Student: Which surface of the target does this binder cover?

Tutor: The target is an alpha/beta hydrolase from Bacillota, and the binder, a nanobody, covers a patch where a helix lies beside strands and loops. The structures are predicted, and every outcome comes from comparing modelled interfaces, so nothing here is measured.

Student: Here is the target sequence: MKTTKFYLAKIPVIIWSVESDKVFIYVHGKMSNKESAKLFASIAQSRGYQTISFDLPEHGERKDENYRCNVFNGVFDLRQISAYALANWKTVSLYACSLGAYFSLQAYKDCINCRYGISYQKYV

And the starting nanobody: QVQLVESGGGLVQAGDSLRLACAASGIIFSLSAIGWFRQAPGKEREYIARIGFNGSTTYYADSVKGRYTISRDNAKNTAYLQMNSLKPEDTANYYCAAAGVTEDGGTISGFNYWGQGTQVTVSS

Predicted structure:
Amino acid sequence: MKTTKFYLAKIPVIIWSVESDKVFIYVHGKMSNKESAKLFASIAQSRGYQTISFDLPEHGERKDENYRCNVFNGVFDLRQISAYALANWKTVSLYACSLGAYFSLQAYKDCINCRYGISYQKYV
Amino acid sequence: QVQLVESGGGLVQAGDSLRLACAASGIIFSLSAIGWFRQAPGKEREYIARIGFNGSTTYYADSVKGRYTISRDNAKNTAYLQMNSLKPEDTANYYCAAAGVTEDGGTISGFNYWGQGTQVTVSS
């Protein structure tokens, strides 16, 4: 499966799968990382979706940062990923687990009003 | 030092075509979305078109849909706006904007960075 790895404002990111106009934002749960999206991404690819995953604060590549995994930092990071996704894909959907779902619920009450007209689908 | 430089504006007659270019530096162009905005005198800035980093995802405002085509050439770090069937109402200063990843590892969020603009004037 094709992957592109980069940093978005120090957030480690993986974009999974071949090019599409549809993407899932994958938000991992506690004790996990951006690589945990691999199985989800393969299923999403079979349905014509790309997946973008990232490391939450204190997870994956970010364990040595003094940037704490709290609601303020988690929501801020998710908003940056969401803004990137909304700029680059026509359809943006969400898949979120546990801690990631908590941050997503907080982030979406503000992001729903973005001008780009994106439909969010949530799975908790 | 991100720079976005618009070119290709000018004075044309109604019904004419123009092609604007947006040359980008200081960003990772292949990971960044490019948008076009315009601002007529005394009016608010209007978001008119966007192309995602992969080139296959586009957006057009209803005011320009069917007449404008956005494209990109990642090898030249340049995006284009082809404007056909121009109307006097299209008279504005046209700005390109970026959303994505900068070369120094930062980010531009939500199309918050614009070039200087290029003037398009359409006479009847």

How do they meet?

Tutor: Numbering runs sequentially along each chain, with no antibody scheme. The binder's CDR1 rests on target Phe6 and the helix at Tyr84 and Ala87. CDR2 covers the helix end around target Asn88 and Trp89, while CDR3 reaches target Phe6, Leu8 and Ala9. Each design is compared with the baseline, the best one so far.

Student: Binder Gly52, in CDR2, only grazes target Asn88. What does G52Y do?

Tutor: It ranks far worse, and the nanobody can no longer be placed reliably. A tyrosine ring probably has no room so near the helix end.

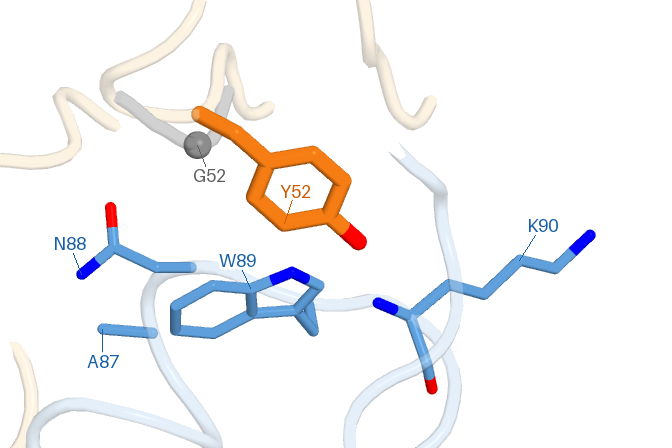
G52Y is shown with the old residue in gray, the new one in orange, and target Ala87, Asn88, Trp89 and Lys90 in blue. Here and below, any dashes link polar atoms that lie close in one sampled model; only those that persist from model to model count as bonds in the text.

Student: And the smaller substitution G52N, beside the same target Asn88?

Tutor: That design ranks worse, again with an uncertain placement. The penalty is milder, but even a modest side chain seems to crowd this spot.

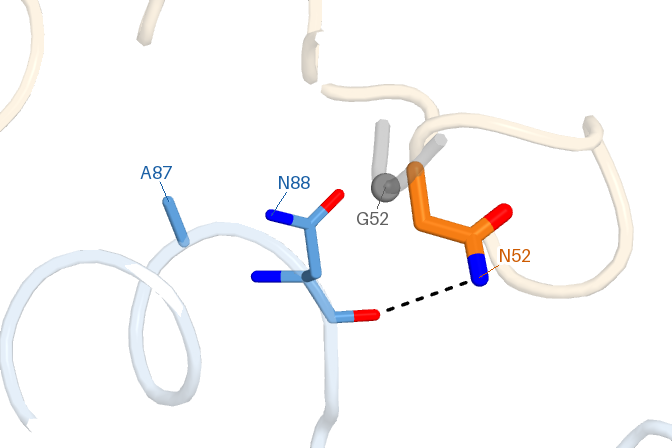
G52N is shown with target Ala87 and Asn88.

Student: In CDR1, binder Leu31 lies against target Phe6 and makes a backbone hydrogen bond to Tyr84. How does L31Y fare?

Tutor: Far worse than the baseline. No dependable arrangement emerges, so I can only infer that the longer, polar-tipped ring fits poorly where leucine meets target Phe6.

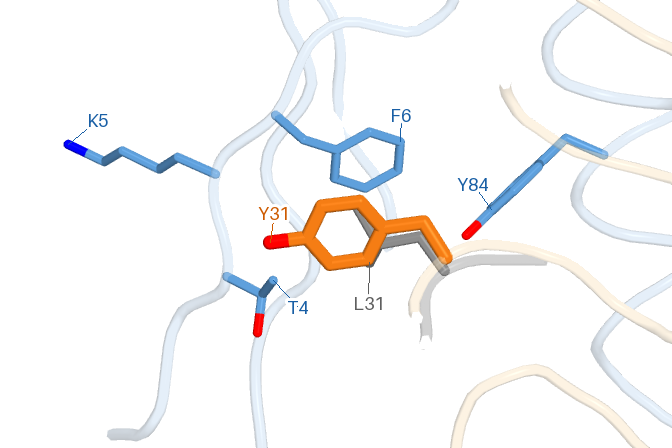
L31Y appears with target Thr4, Lys5, Phe6 and Tyr84.

Student: Binder Phe53, in CDR2, nestles among target Ile15, Asn88 and Trp89, with a backbone hydrogen bond to Asn88. What about F53L?

Tutor: It ranks far worse, leaving no trustworthy model of the complex. Leucine is hydrophobic too, but its shorter, branched shape may fail to span those target residues.

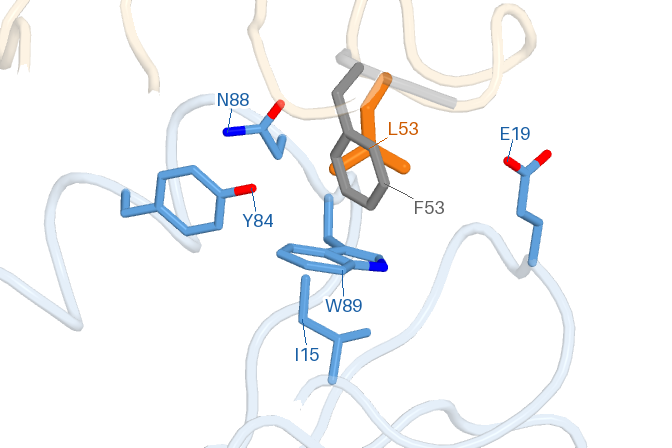
F53L is drawn among target Ile15, Glu19, Tyr84, Asn88 and Trp89.

Student: Back at binder Gly52 and its light contact with target Asn88, what happens with G52H?

Tutor: The ranking is far worse, and the binder's position is unresolved. Tyrosine, asparagine and histidine all lose, the rings most heavily, which suggests tight space. Glycine may also allow a backbone shape that the others resist.

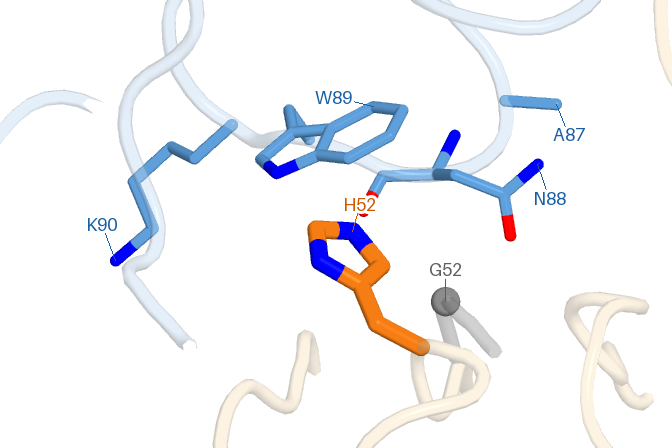
G52H is shown beside target Ala87, Asn88, Trp89 and Lys90.

Student: Binder Gly106, in CDR3, just brushes target Ala9. How does G106W compare?

Tutor: It ranks worse, so the starting design remains the baseline. There is no reliable placement to read contacts from, but the bulky indole may disturb the loop's path along the target.

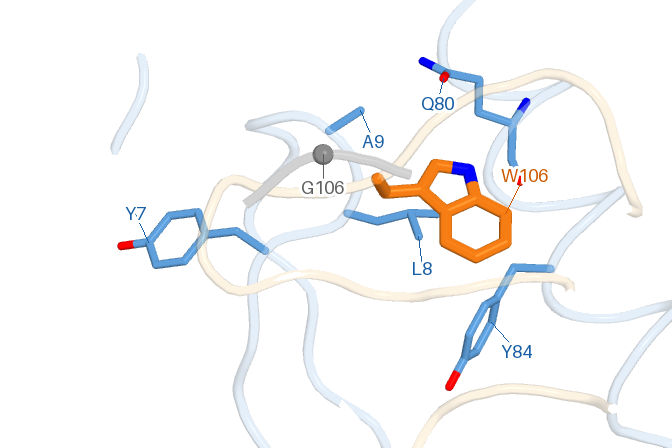
G106W is laid onto the earlier design's pose, with target Tyr7, Leu8, Ala9, Gln80 and Tyr84.

Student: Binder Asp104, also in CDR3, has no consistent contact with the target. Does D104S matter?

Tutor: This design ranks better and becomes the baseline. Ser104 only skims target Ala9, while binder Thr107 loses its packing against Ala9 and binder Phe111 loses target Ala87. Those contacts don't explain the gain. Perhaps removing the charge lets the loop settle differently.

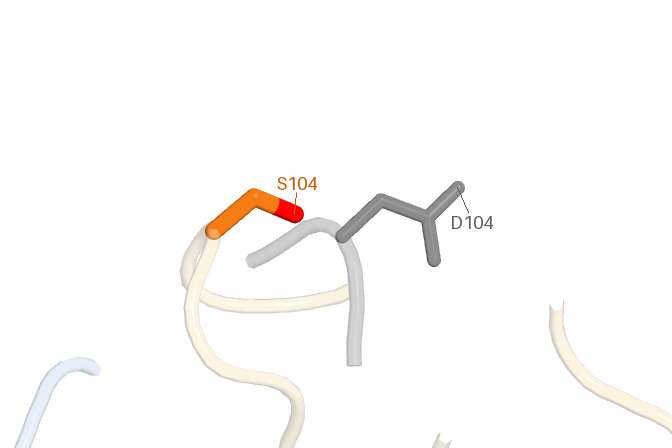
D104S is shown with no target residue near enough to draw.

Student: In this baseline, Val101 of the binder's CDR3 sits against target Phe6 and Tyr84. What comes of V101T?

Tutor: A worse ranking. Thr101 keeps target Phe6 and adds a hydrogen bond to the backbone of Tyr7, but no longer packs against Tyr84. The two side chains have similar shapes, so nonpolar contact with the rings seems worth more here than the new bond.

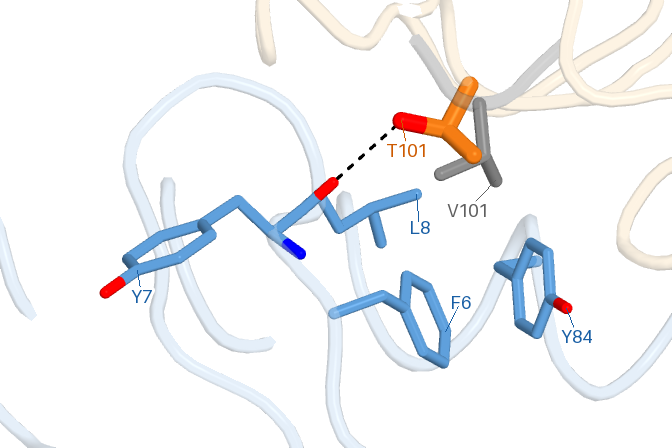
V101T appears with target Phe6, Tyr7, Leu8 and Tyr84.

Student: Binder Gly105, in the same loop, shares a backbone-to-backbone hydrogen bond with target Ala9. What about G105D?

Tutor: That ranks far worse, with no convincing docked arrangement. Backbone pairing needs a close approach, which a charged side chain and a less flexible backbone could both hinder.

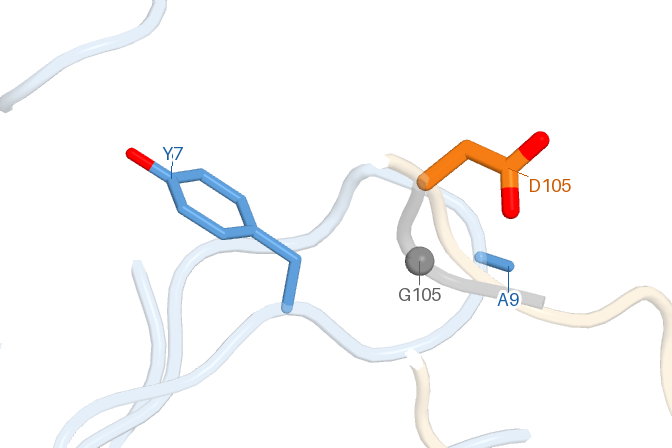
G105D is drawn with target Tyr7 and Ala9.

Student: Binder Ser32, in CDR1, makes only slight contact with target Asn88. How does S32N do?

Tutor: It ranks far worse. Asn32 touches target Asn88 just as lightly, so the contacts offer no explanation. An effect on the shape of CDR1 is one possibility.

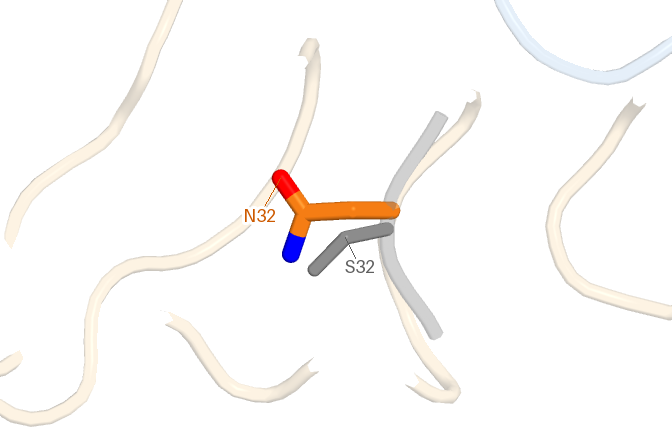
S32N is shown without target residues, none being close enough to draw.

Student: Binder Ile108, in CDR3, hydrogen-bonds through its backbone to target Gln80. And I108D?

Tutor: It ranks about the same, and the baseline keeps isoleucine. Asp108 retains only a glancing contact with target Gln80. Tolerance of such a different side chain suggests that this one contributes little.

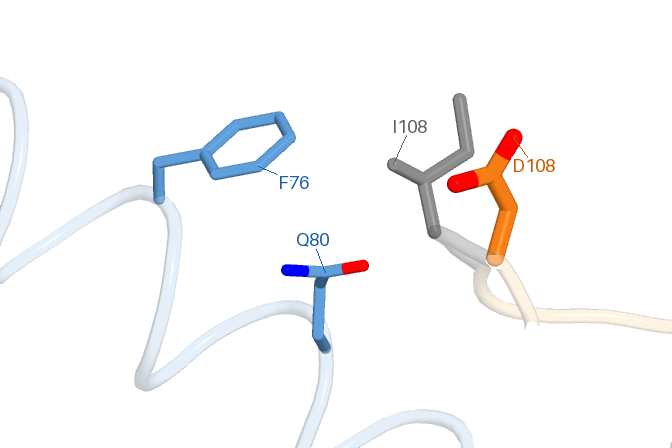
I108D appears beside target Phe76 and Gln80.

Student: Binder Arg50, in CDR2, currently leans on target Ala87. What does R50W give?

Tutor: A design that ranks far worse and has no well-defined position on the target. Arginine is slender and flexible, and a broad, rigid indole probably cannot lie against the helix in the same way.

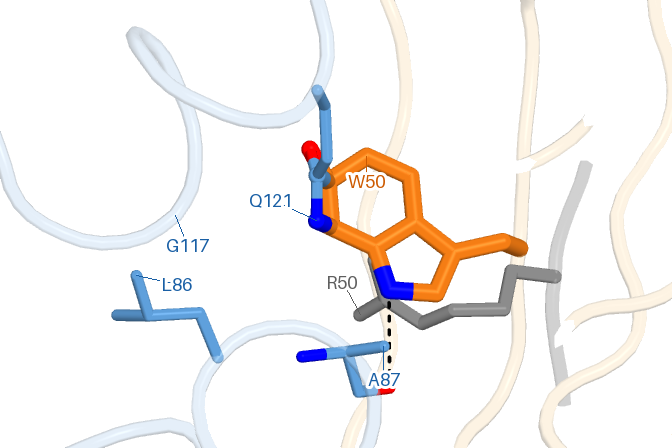
R50W is shown with target Leu86, Ala87, Gly117 and Gln121.

Student: Binder Phe53 still contacts target Ile15, Asn88 and Trp89, with its backbone bond to Asn88. How about F53M?

Tutor: It ranks better, and F53M joins D104S in the baseline. Met53 preserves all those contacts, and neighbouring binder Asn54 gains a hydrogen bond to target Gln50. An aromatic ring is evidently not required. Since leucine loses here, the likely need is hydrophobic reach, which unbranched methionine supplies with enough flexibility to let the loop adjust.

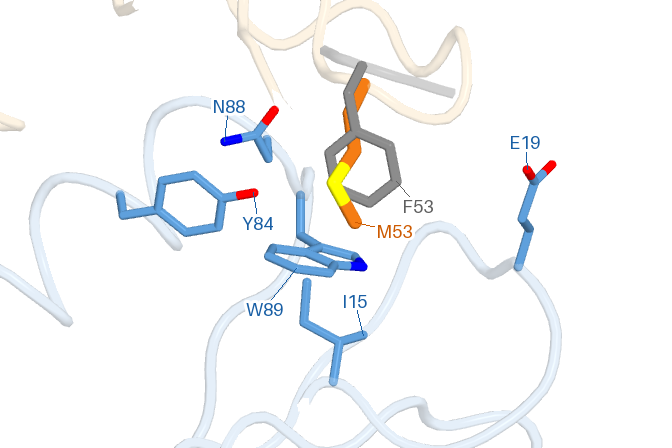
F53M is drawn among target Ile15, Glu19, Tyr84, Asn88 and Trp89.

Student: Binder Ala99, in CDR3, makes no lasting contact with the target. What happens with A99F?

Tutor: The design ranks better, so this substitution is carried forward too. Phe99 packs against target Ala83, Tyr84 and Ala87. Small alanines leave a flat, nonpolar face on a helix, and the ring plausibly fills the space above it. Elsewhere, binder Arg50 gains a hydrogen bond to the backbone of target Ala87, and binder Thr57 gains packing against target Asn88 and Trp89, while binder Thr58 loses Trp89.

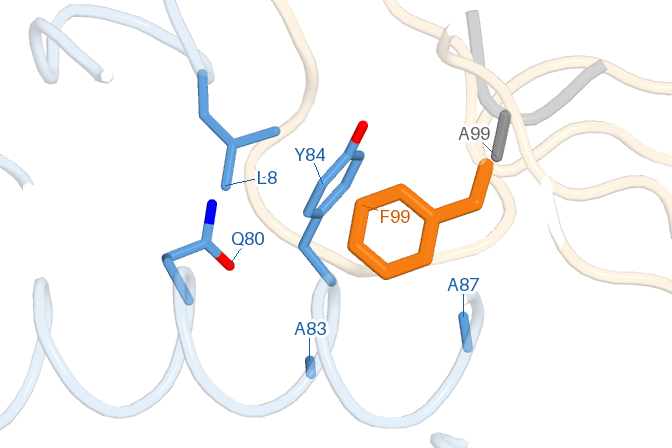
A99F appears with target Leu8, Gln80, Ala83, Tyr84 and Ala87.

Student: Next door, binder Gly100 also lacks a stable target contact. What does G100A do?

Tutor: The ranking is essentially unchanged, and glycine stays. Ala100 finds no regular partner either, so its methyl group appears to be tolerated without adding anything.

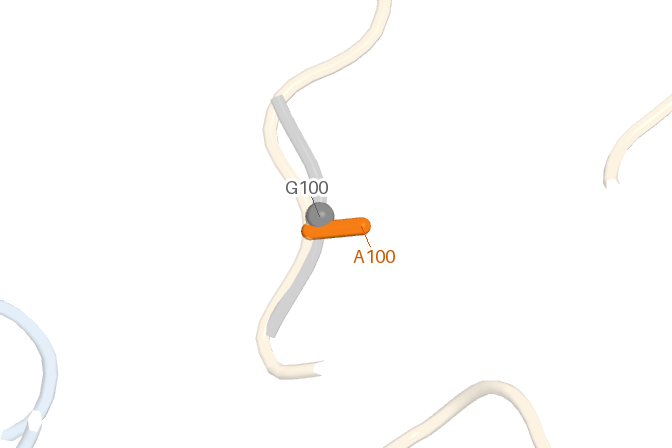
G100A is shown with no target residue within drawing range.

Student: Which design is best overall?

Tutor: The one with D104S+F53M+A99F. It ranks far better than the start, and its interface is predicted with confidence. Its sequence is: QVQLVESGGGLVQAGDSLRLACAASGIIFSLSAIGWFRQAPGKEREYIARIGMNGSTTYYADSVKGRYTISRDNAKNTAYLQMNSLKPEDTANYYCAAFGVTESGGTISGFNYWGQGTQVTVSS

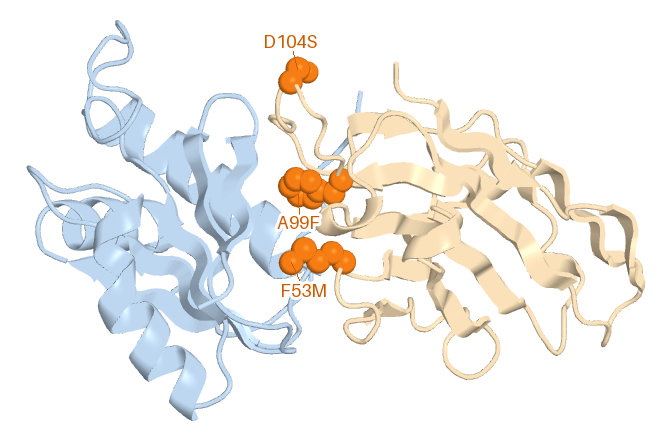
The whole final complex shows the target in pale blue, the binder in pale orange, and the side chains that differ from the start as orange spheres.

Student: So what does this target want from a binder?

Tutor: The predictions favor nonpolar side chains matched in shape to each part of the patch. On the binder, that means Leu31 and Val101 against target Phe6, Phe99 over the helix face at target Ala83, Tyr84 and Ala87, and a long, flexible Met53 reaching target Ile15 and Trp89.

Polar binder residues surround these. Arg50 and Thr57 bond to the target backbone at the helix end, Asn54 to target Gln50 and the Ser20 backbone, and Ser56 to target Asp21.

The predictions also favor glycine at binder positions 52, 105 and 106, serine over asparagine at 32, and serine over aspartate at 104, so even residues with little side-chain contact deserve care. They disfavor tyrosine at 31, tryptophan at 50, leucine at 53, and giving up nonpolar packing for a hydrogen bond at 101.